Target, a nucleotide-binding universal stress protein of the UspA family from Actinomycetes: MDTGPVVVGVDGGPDSRRALIWAADYARTVDAPLIALTAFDVAPVFGPYAMSGAESPKKLEEQARQVLADTVRDTLGPDAVVQQLVMRGHPAESIVAASRDARLVVVGSRGRGGFAGMLLGSVSQHVVPHAHCPVVVLPRRDAD

Starting binder, a nanobody: EVQLVESGGGLVQAGGSLRLSCVASGIAISKLDLAWYRQPPGNERDWVATIGTFLTRYADSVKGRFTVSRDNAKNTLYLQMNSLEPEDTATYYCWDIYDQIWGQGTLVTVSS

This is the structural model for those sequences.
Amino acid sequence: MDTGPVVVGVDGGPDSRRALIWAADYARTVDAPLIALTAFDVAPVFGPYAMSGAESPKKLEEQARQVLADTVRDTLGPDAVVQQLVMRGHPAESIVAASRDARLVVVGSRGRGGFAGMLLGSVSQHVVPHAHCPVVVLPRRDAD
Amino acid sequence: EVQLVESGGGLVQAGGSLRLSCVASGIAISKLDLAWYRQPPGNERDWVATIGTFLTRYADSVKGRFTVSRDNAKNTLYLQMNSLEPEDTATYYCWDIYDQIWGQGTLVTVSS
């Protein structure tokens, strides 16, 4: 394909699982590769987590890789053809970078830290105006 | 909140058919992305099928034999299982992918 892959941002939360399902269906429909992308951020740690000693970059990468693998397997099955990409850096910036070669980027409206009443989470708010390709933002499931 | 209740399990001879039901409450089934899983005795849960708004996928081991479908009027997801084999013996669960909510399971035993 000369139009690039479909890229979906995955953080393991409910909105990203919906995004993954939608992206998989779209990629199949247009006969494009699917890339599921997650990011882990290694920042100076202050406060309680600095005292735990559990936040090494290697451990954070392994945790991110595991979340991505579990989400893809649990959502699409163990045999799904999905390239899984783990990037070091801020999630939104990682997705924007990936958009340069993608035909489409798919994100959920919120990540793990979203709360009721928030229209868009910080990742989608950053990705939409900065992406280098069209962006699909999936709204939250109507719980009410 | 979302609740899922499976039913329809039982004993069936190899080559037979069985239809499982997963009744949802708390949300319309049309808004759910659901999966069927099964747990064979003494083993981990295995993915069987995913049914989303636009997407249905099946594990290779059940393709051509199992079919998922929805009945929106009854708020129910079905798993039609044909050509059953002893290896299909398991407790079958439906699972709400969005909130990661499991039903209680229904046991299917396939005798040779």

The site on the target comprised helical residues from P14 to T29 and from D74 to L76, with loop residues G77 to D79 and R140 to D142. The nanobody met it with all three CDRs and with framework residues Y37 and W47. Numbering is sequential along each chain and follows no antibody scheme. All structures and binding effects described here were predicted by a model, not measured in a laboratory.

The first candidate carried K31->E in CDR1, and computed binding went down. The lysine had packed against target R141, whereas the glutamate variant could not be placed on the target with confidence. An acid might seem a natural partner for arginine, but binder D96 and D99 already paired with R141, so another negative charge may have been unwelcome.

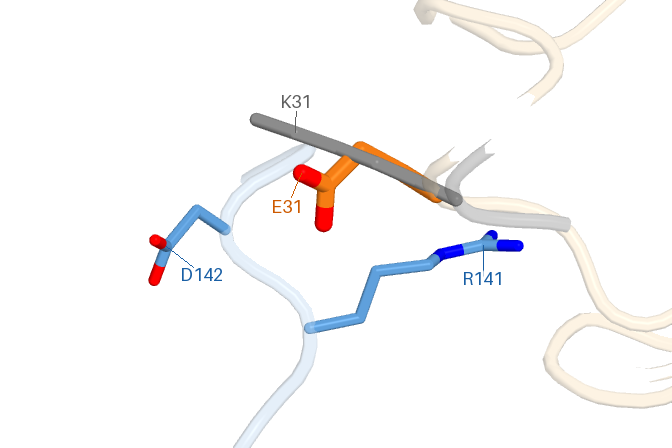
K31->E near target R141 and D142, with the old side chain in gray, the new one in orange and target residues in blue. Throughout, dashed lines are the polar contacts of just the one model drawn; the text goes by what most predictions agree on, which may be fewer bonds.

G52->V, in CDR2, was strongly disfavored by the calculation. The glycine had only grazed target I21, and with valine no reliable binding pose emerged. There was probably too little room for a side chain, or the loop needed a backbone shape that glycine adopts most easily.

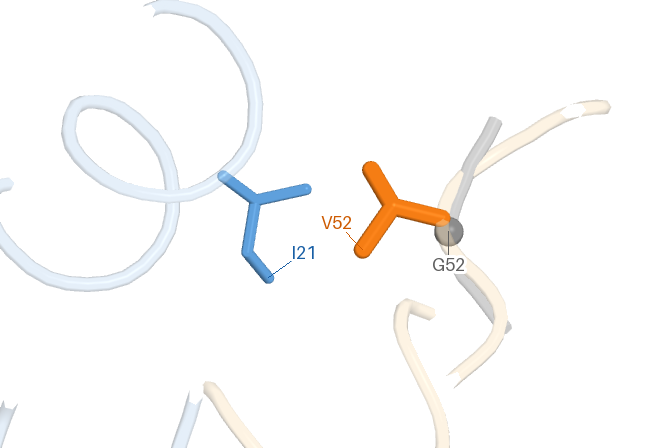
G52->V beside target I21, with the variant laid onto the earlier design's pose.

With I27->T in CDR1, computed binding fell. The isoleucine had rested against target R141, and the threonine variant's position on the target was uncertain. Arginine has a hydrocarbon stem beneath its charged tip, which a smaller, more polar residue may have covered less well.

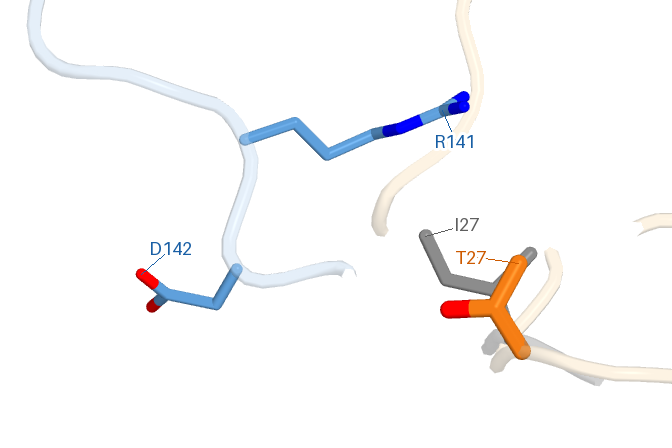
I27->T near target R141 and D142.

The CDR3 substitution Y98->W was computed to be highly unfavorable. The tyrosine had packed against target P14, D15, R18 and R141, hydrogen-bonded to D15, and reached R17 through a backbone hydrogen bond. Tryptophan yielded no dependable complex. Although also aromatic, it is bulkier and lacks the hydroxyl, so it presumably could not reproduce this fit.

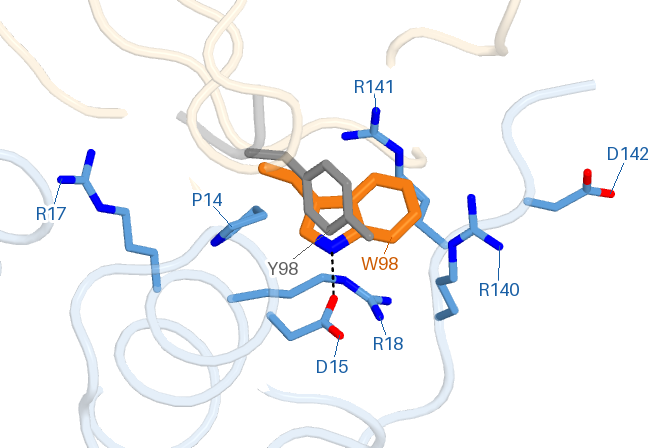
Y98->W among target P14, D15, R17, R18 and R140 to D142.

The next candidate combined L55->V/R57->Y in CDR2, and computed binding rose sharply. L55 had packed on target I21, while V55 lay against target D25 and R28 and made a backbone hydrogen bond to D25. R57 had touched target L76 and A80 and hydrogen-bonded to the L76 backbone. Y57 still packed on L76, but also lay against target A24 and hydrogen-bonded to the backbone of A24 and D25.

Elsewhere, binder T53 and F54 gained backbone hydrogen bonds to target D25, and binder D33 formed a salt bridge with target R18. CDR2 appeared to have settled more closely along the helix, although neither substitution could be credited separately. This candidate replaced the starting design as the incumbent, the best so far and the basis for further substitutions.

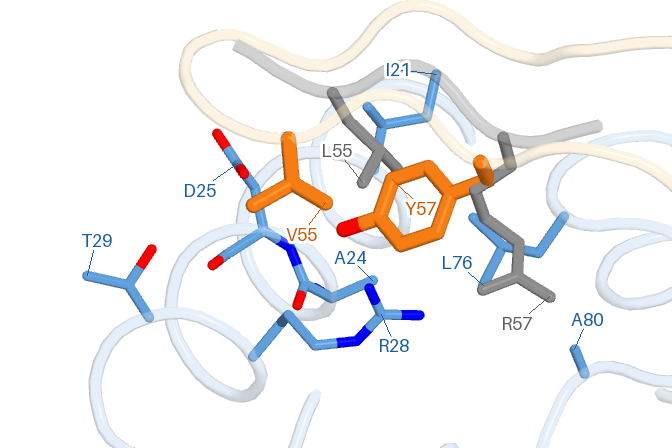
L55->V/R57->Y with target I21, A24, D25, R28, T29, L76 and A80.

D33->H/F54->P, spanning CDR1 and CDR2, sent computed binding steeply down. D33 had paired with target R18 and packed on I21, while F54 had packed on target D25 and made a backbone hydrogen bond to it. The candidate had no trustworthy pose. Histidine removes the negative charge and proline removes the backbone NH, so either could have been responsible.

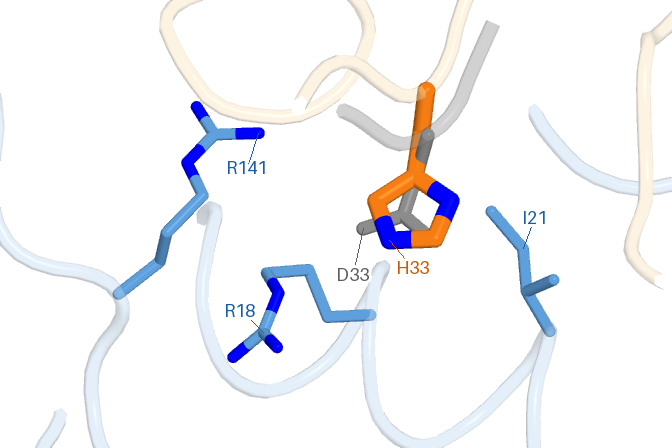
D33->H near target R18, I21 and R141.

The calculation heavily disfavored L32->I/Q100->G. In CDR1, isoleucine merely brushed target R141, as leucine had. In CDR3, Q100 had packed on target R17, and glycine kept no consistent contact. That loss was a plausible cause, but the change at position 32 could also have contributed.

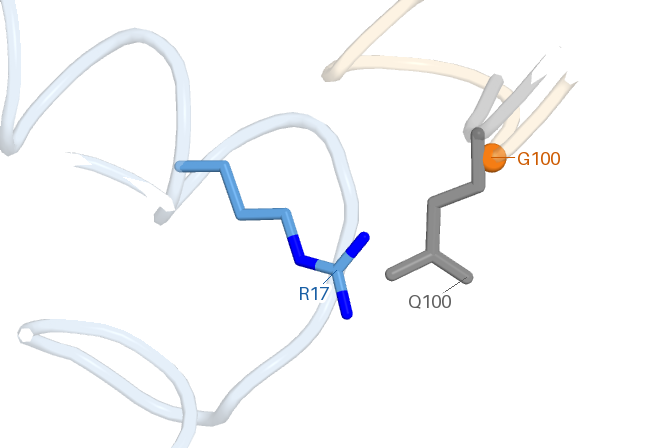
Q100->G beside target R17.

K31->Y was computed to be unfavorable. In the incumbent, this CDR1 lysine made only glancing contact with target R141, whereas the tyrosine packed against it. The added contact did not explain the decline. Both replacements at this position had removed a positive charge, which may have been useful near the target's acidic tail.

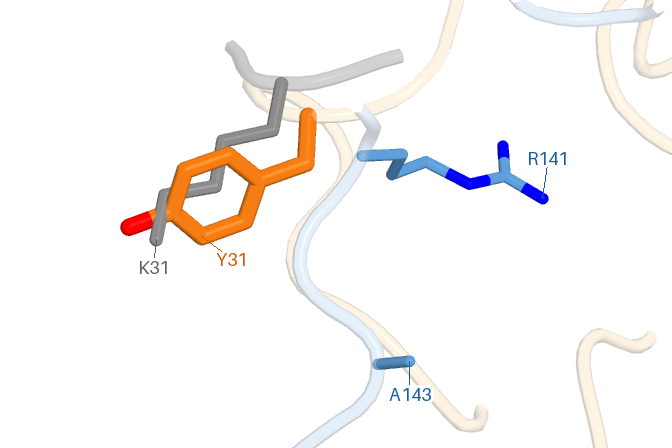
K31->Y near target R141 and A143.

Computed binding dropped markedly with D96->Q/Y98->V in CDR3. D96 had formed a salt bridge with target R141, and Y98 had lain among target P14, D15, R18 and R141. The model could not settle on a complex. Glutamine lacks the charge and valine lacks both ring and hydroxyl, so the damage could have come from either position.

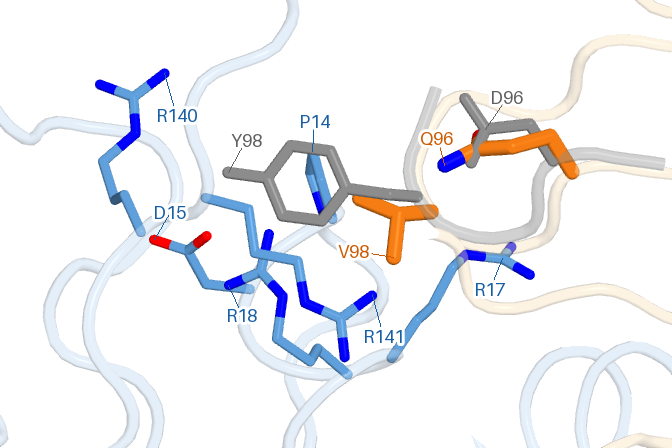
D96->Q/Y98->V with target P14, D15, R17, R18, R140 and R141.

T53->Y/Y98->R also proved highly unfavorable in the calculation. In CDR2, Y53 kept the backbone hydrogen bond to target D25 and added packing on target I21 and W22. In CDR3, R98 retained only P14 among the tyrosine's target partners, and its new salt bridge to target D142 came with a close approach to the like-charged R140. Binder I27 also lost its packing on target R141. Forfeiting the tyrosine's contacts probably outweighed the gains, though a cost from Y53 could not be excluded.

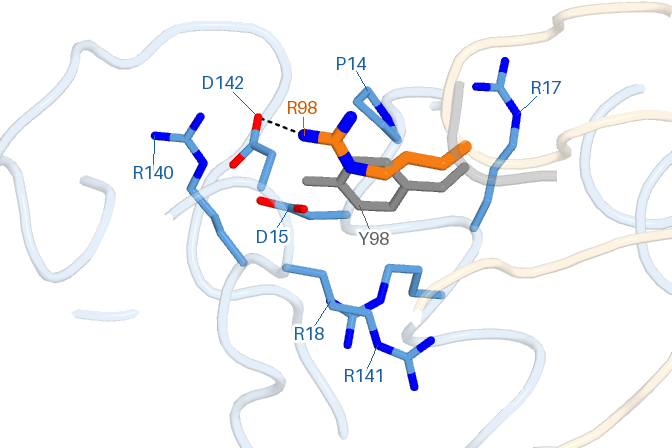
Y98->R among target P14, D15, R17, R18 and R140 to D142.

L32->V, in CDR1, lowered computed binding. Both side chains scarcely reached target R141, and binder K31 even gained a salt bridge to target D144, so the contacts gave no explanation. Leucine may have supported the loop's shape better than a residue branched close to the backbone.

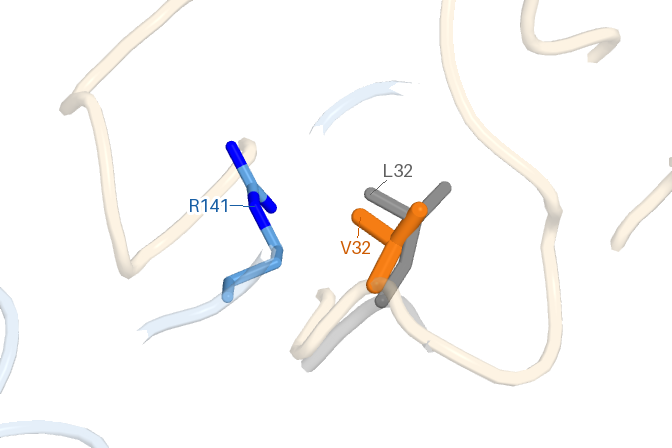
L32->V near target R141.

With V55->F in CDR2, computed binding went up. Valine had packed on target D25 and R28. Phenylalanine kept both and extended to target T29, although the position's backbone hydrogen bond to D25 disappeared. Binder D33 also gained packing on target R18, and binder T50 on target I21. The broad, uncharged ring probably covered the nonpolar parts of these helical side chains more fully. The candidate became the incumbent, carrying F55 and Y57 forward.

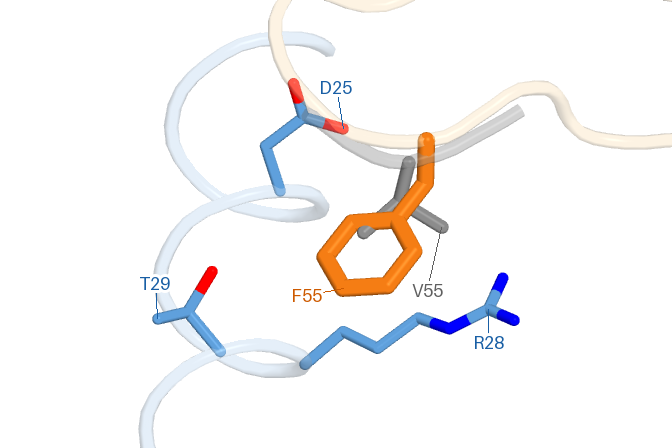
V55->F against target D25, R28 and T29.

G52->K brought a large fall in computed binding. The CDR2 glycine had lightly touched target I21 and D25, and the lysine variant could not be positioned reliably. Since both a compact hydrophobic residue and a flexible charged one had been disfavored here, the likely requirement was glycine's small size or backbone freedom.

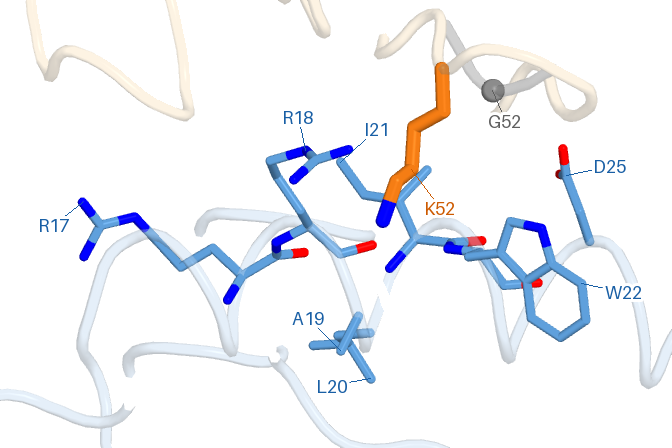
G52->K, laid onto the earlier design's pose, beside target R17 to W22 and D25.

The pair F55->R/Q100->M was strongly disfavored by the calculation. R55 still packed on target R28, but gave up the ring's contacts with D25 and T29 and brought two positive charges together. Binder D33 and T50 lost their packing on target R18 and I21, respectively. M100 lay against target R17 as glutamine had, making position 55 the likelier, though unproven, cause.

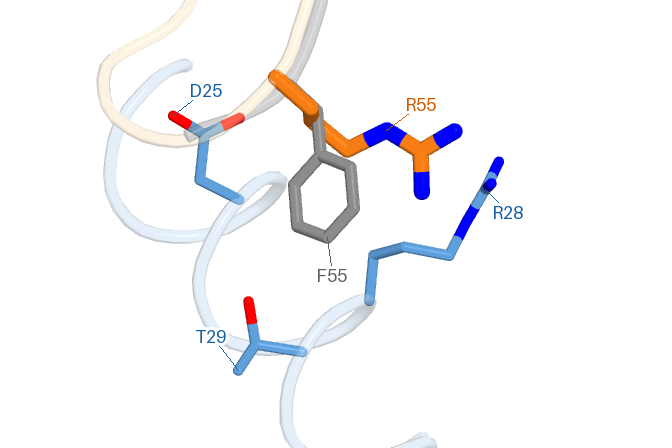
F55->R with target D25, R28 and T29.

Y57->P, in CDR2, was computed to be very unfavorable. The tyrosine had hydrogen-bonded to target D25 and to the backbone of A24 and D25, while packing on L76. Proline made no lasting contact. Binder F55 exchanged its packing on target D25 for a backbone hydrogen bond, and binder T50 lost its packing on target T75. Proline apparently lacked the reach to link the two target helices and may also have distorted the loop.

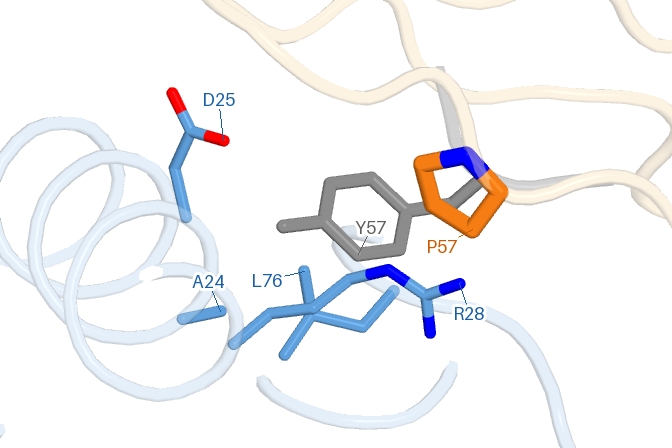
Y57->P near target A24, D25, R28 and L76.

T53->S left computed binding essentially unchanged. Serine made the same backbone hydrogen bond to target D25, suggesting that threonine's methyl group contributed little at this CDR2 position. The incumbent kept T53.

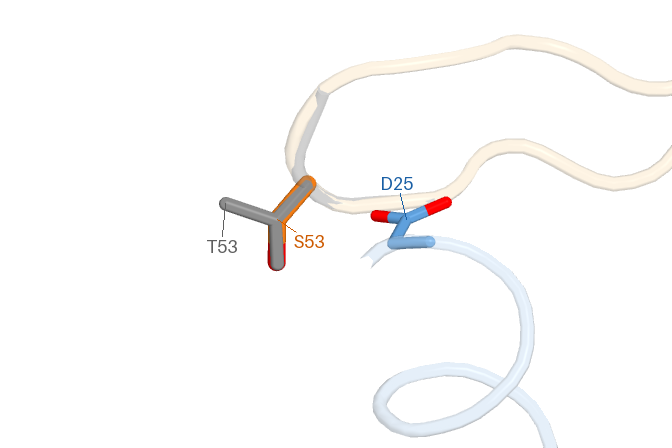
T53->S beside target D25.

Computed binding went far down with Y57->D/D99->E, in CDR2 and CDR3. Y57 had linked target A24, D25 and L76, and D99 had paired with target R141. No credible pose remained. Aspartate at 57 removed the ring and would have put a negative charge near target D25, while the longer glutamate may have misaligned the salt bridge. Their effects could not be separated.

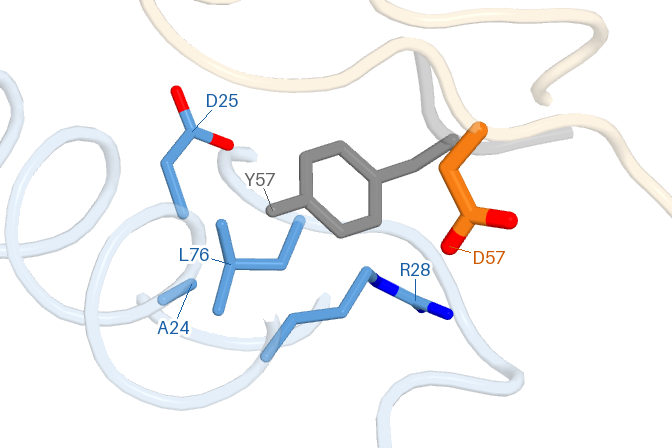
Y57->D near target A24, D25, R28 and L76.

The CDR2 combination T53->S/Y57->I was computed to be unfavorable. S53 kept its backbone hydrogen bond to target D25, but I57 only skimmed target A24, R28 and L76, with none of tyrosine's hydrogen bonds. Binder F55 and T56 gained backbone hydrogen bonds to target D25 and R28, respectively, while F55 lost packing on D25 and binder T50 lost it on target T75. Because T53->S alone had made little difference, the decline pointed to position 57, where hydrophobicity by itself seemed insufficient.

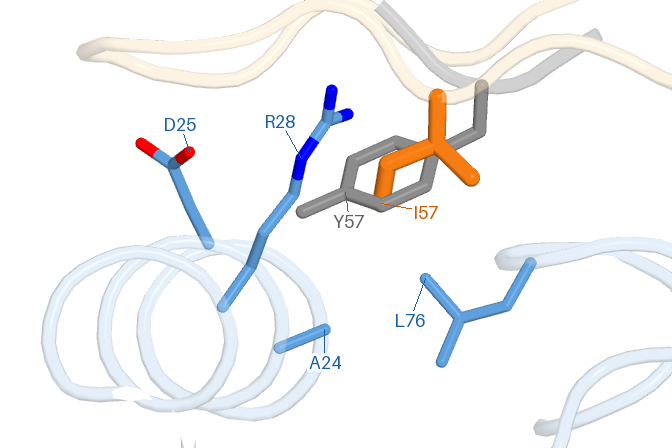
Y57->I near target A24, D25, R28 and L76.

The best design overall was the incumbent carrying L55->F/R57->Y relative to the start. Its modelled interface was confident, and its computed binding was far above that of the starting nanobody.

Final sequence: EVQLVESGGGLVQAGGSLRLSCVASGIAISKLDLAWYRQPPGNERDWVATIGTFFTYYADSVKGRFTVSRDNAKNTLYLQMNSLEPEDTATYYCWDIYDQIWGQGTLVTVSS

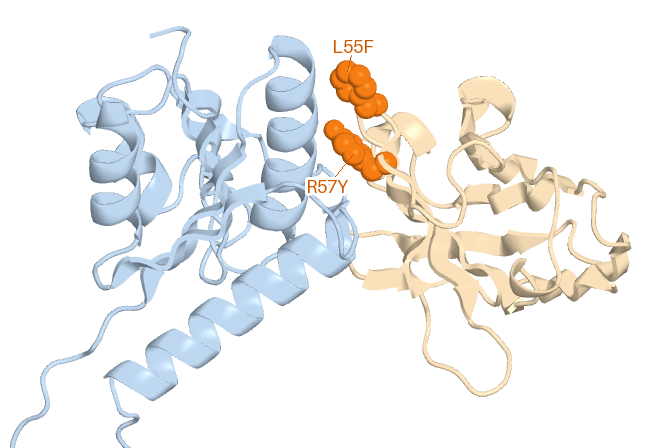
The final complex, with the target in pale blue, the binder in pale orange and the side chains that differ from the start as orange spheres.

Against this target, the predictions favored aromatic side chains at three binder positions: phenylalanine at 55 across target D25, R28 and T29, tyrosine at 57 between target A24, D25 and L76, and tyrosine at 98 beside target P14 and D15. Both tyrosines appeared to supply hydrogen bonding as well as packing. The favored design also kept acids at 33, facing target R18, and at 96 and 99, facing target R141, although these were never varied alone. Its framework Y37 and W47, left untested, held the target stretch from D74 to P78.

The calculations further favored keeping binder I27, K31 and L32, and accepted either threonine or serine at 53. They argued against a side chain at 52, replacement of either interface tyrosine in CDR2 or CDR3, proline in the CDR2 contact segment and, less conclusively, positive charge beside target R28 or R140.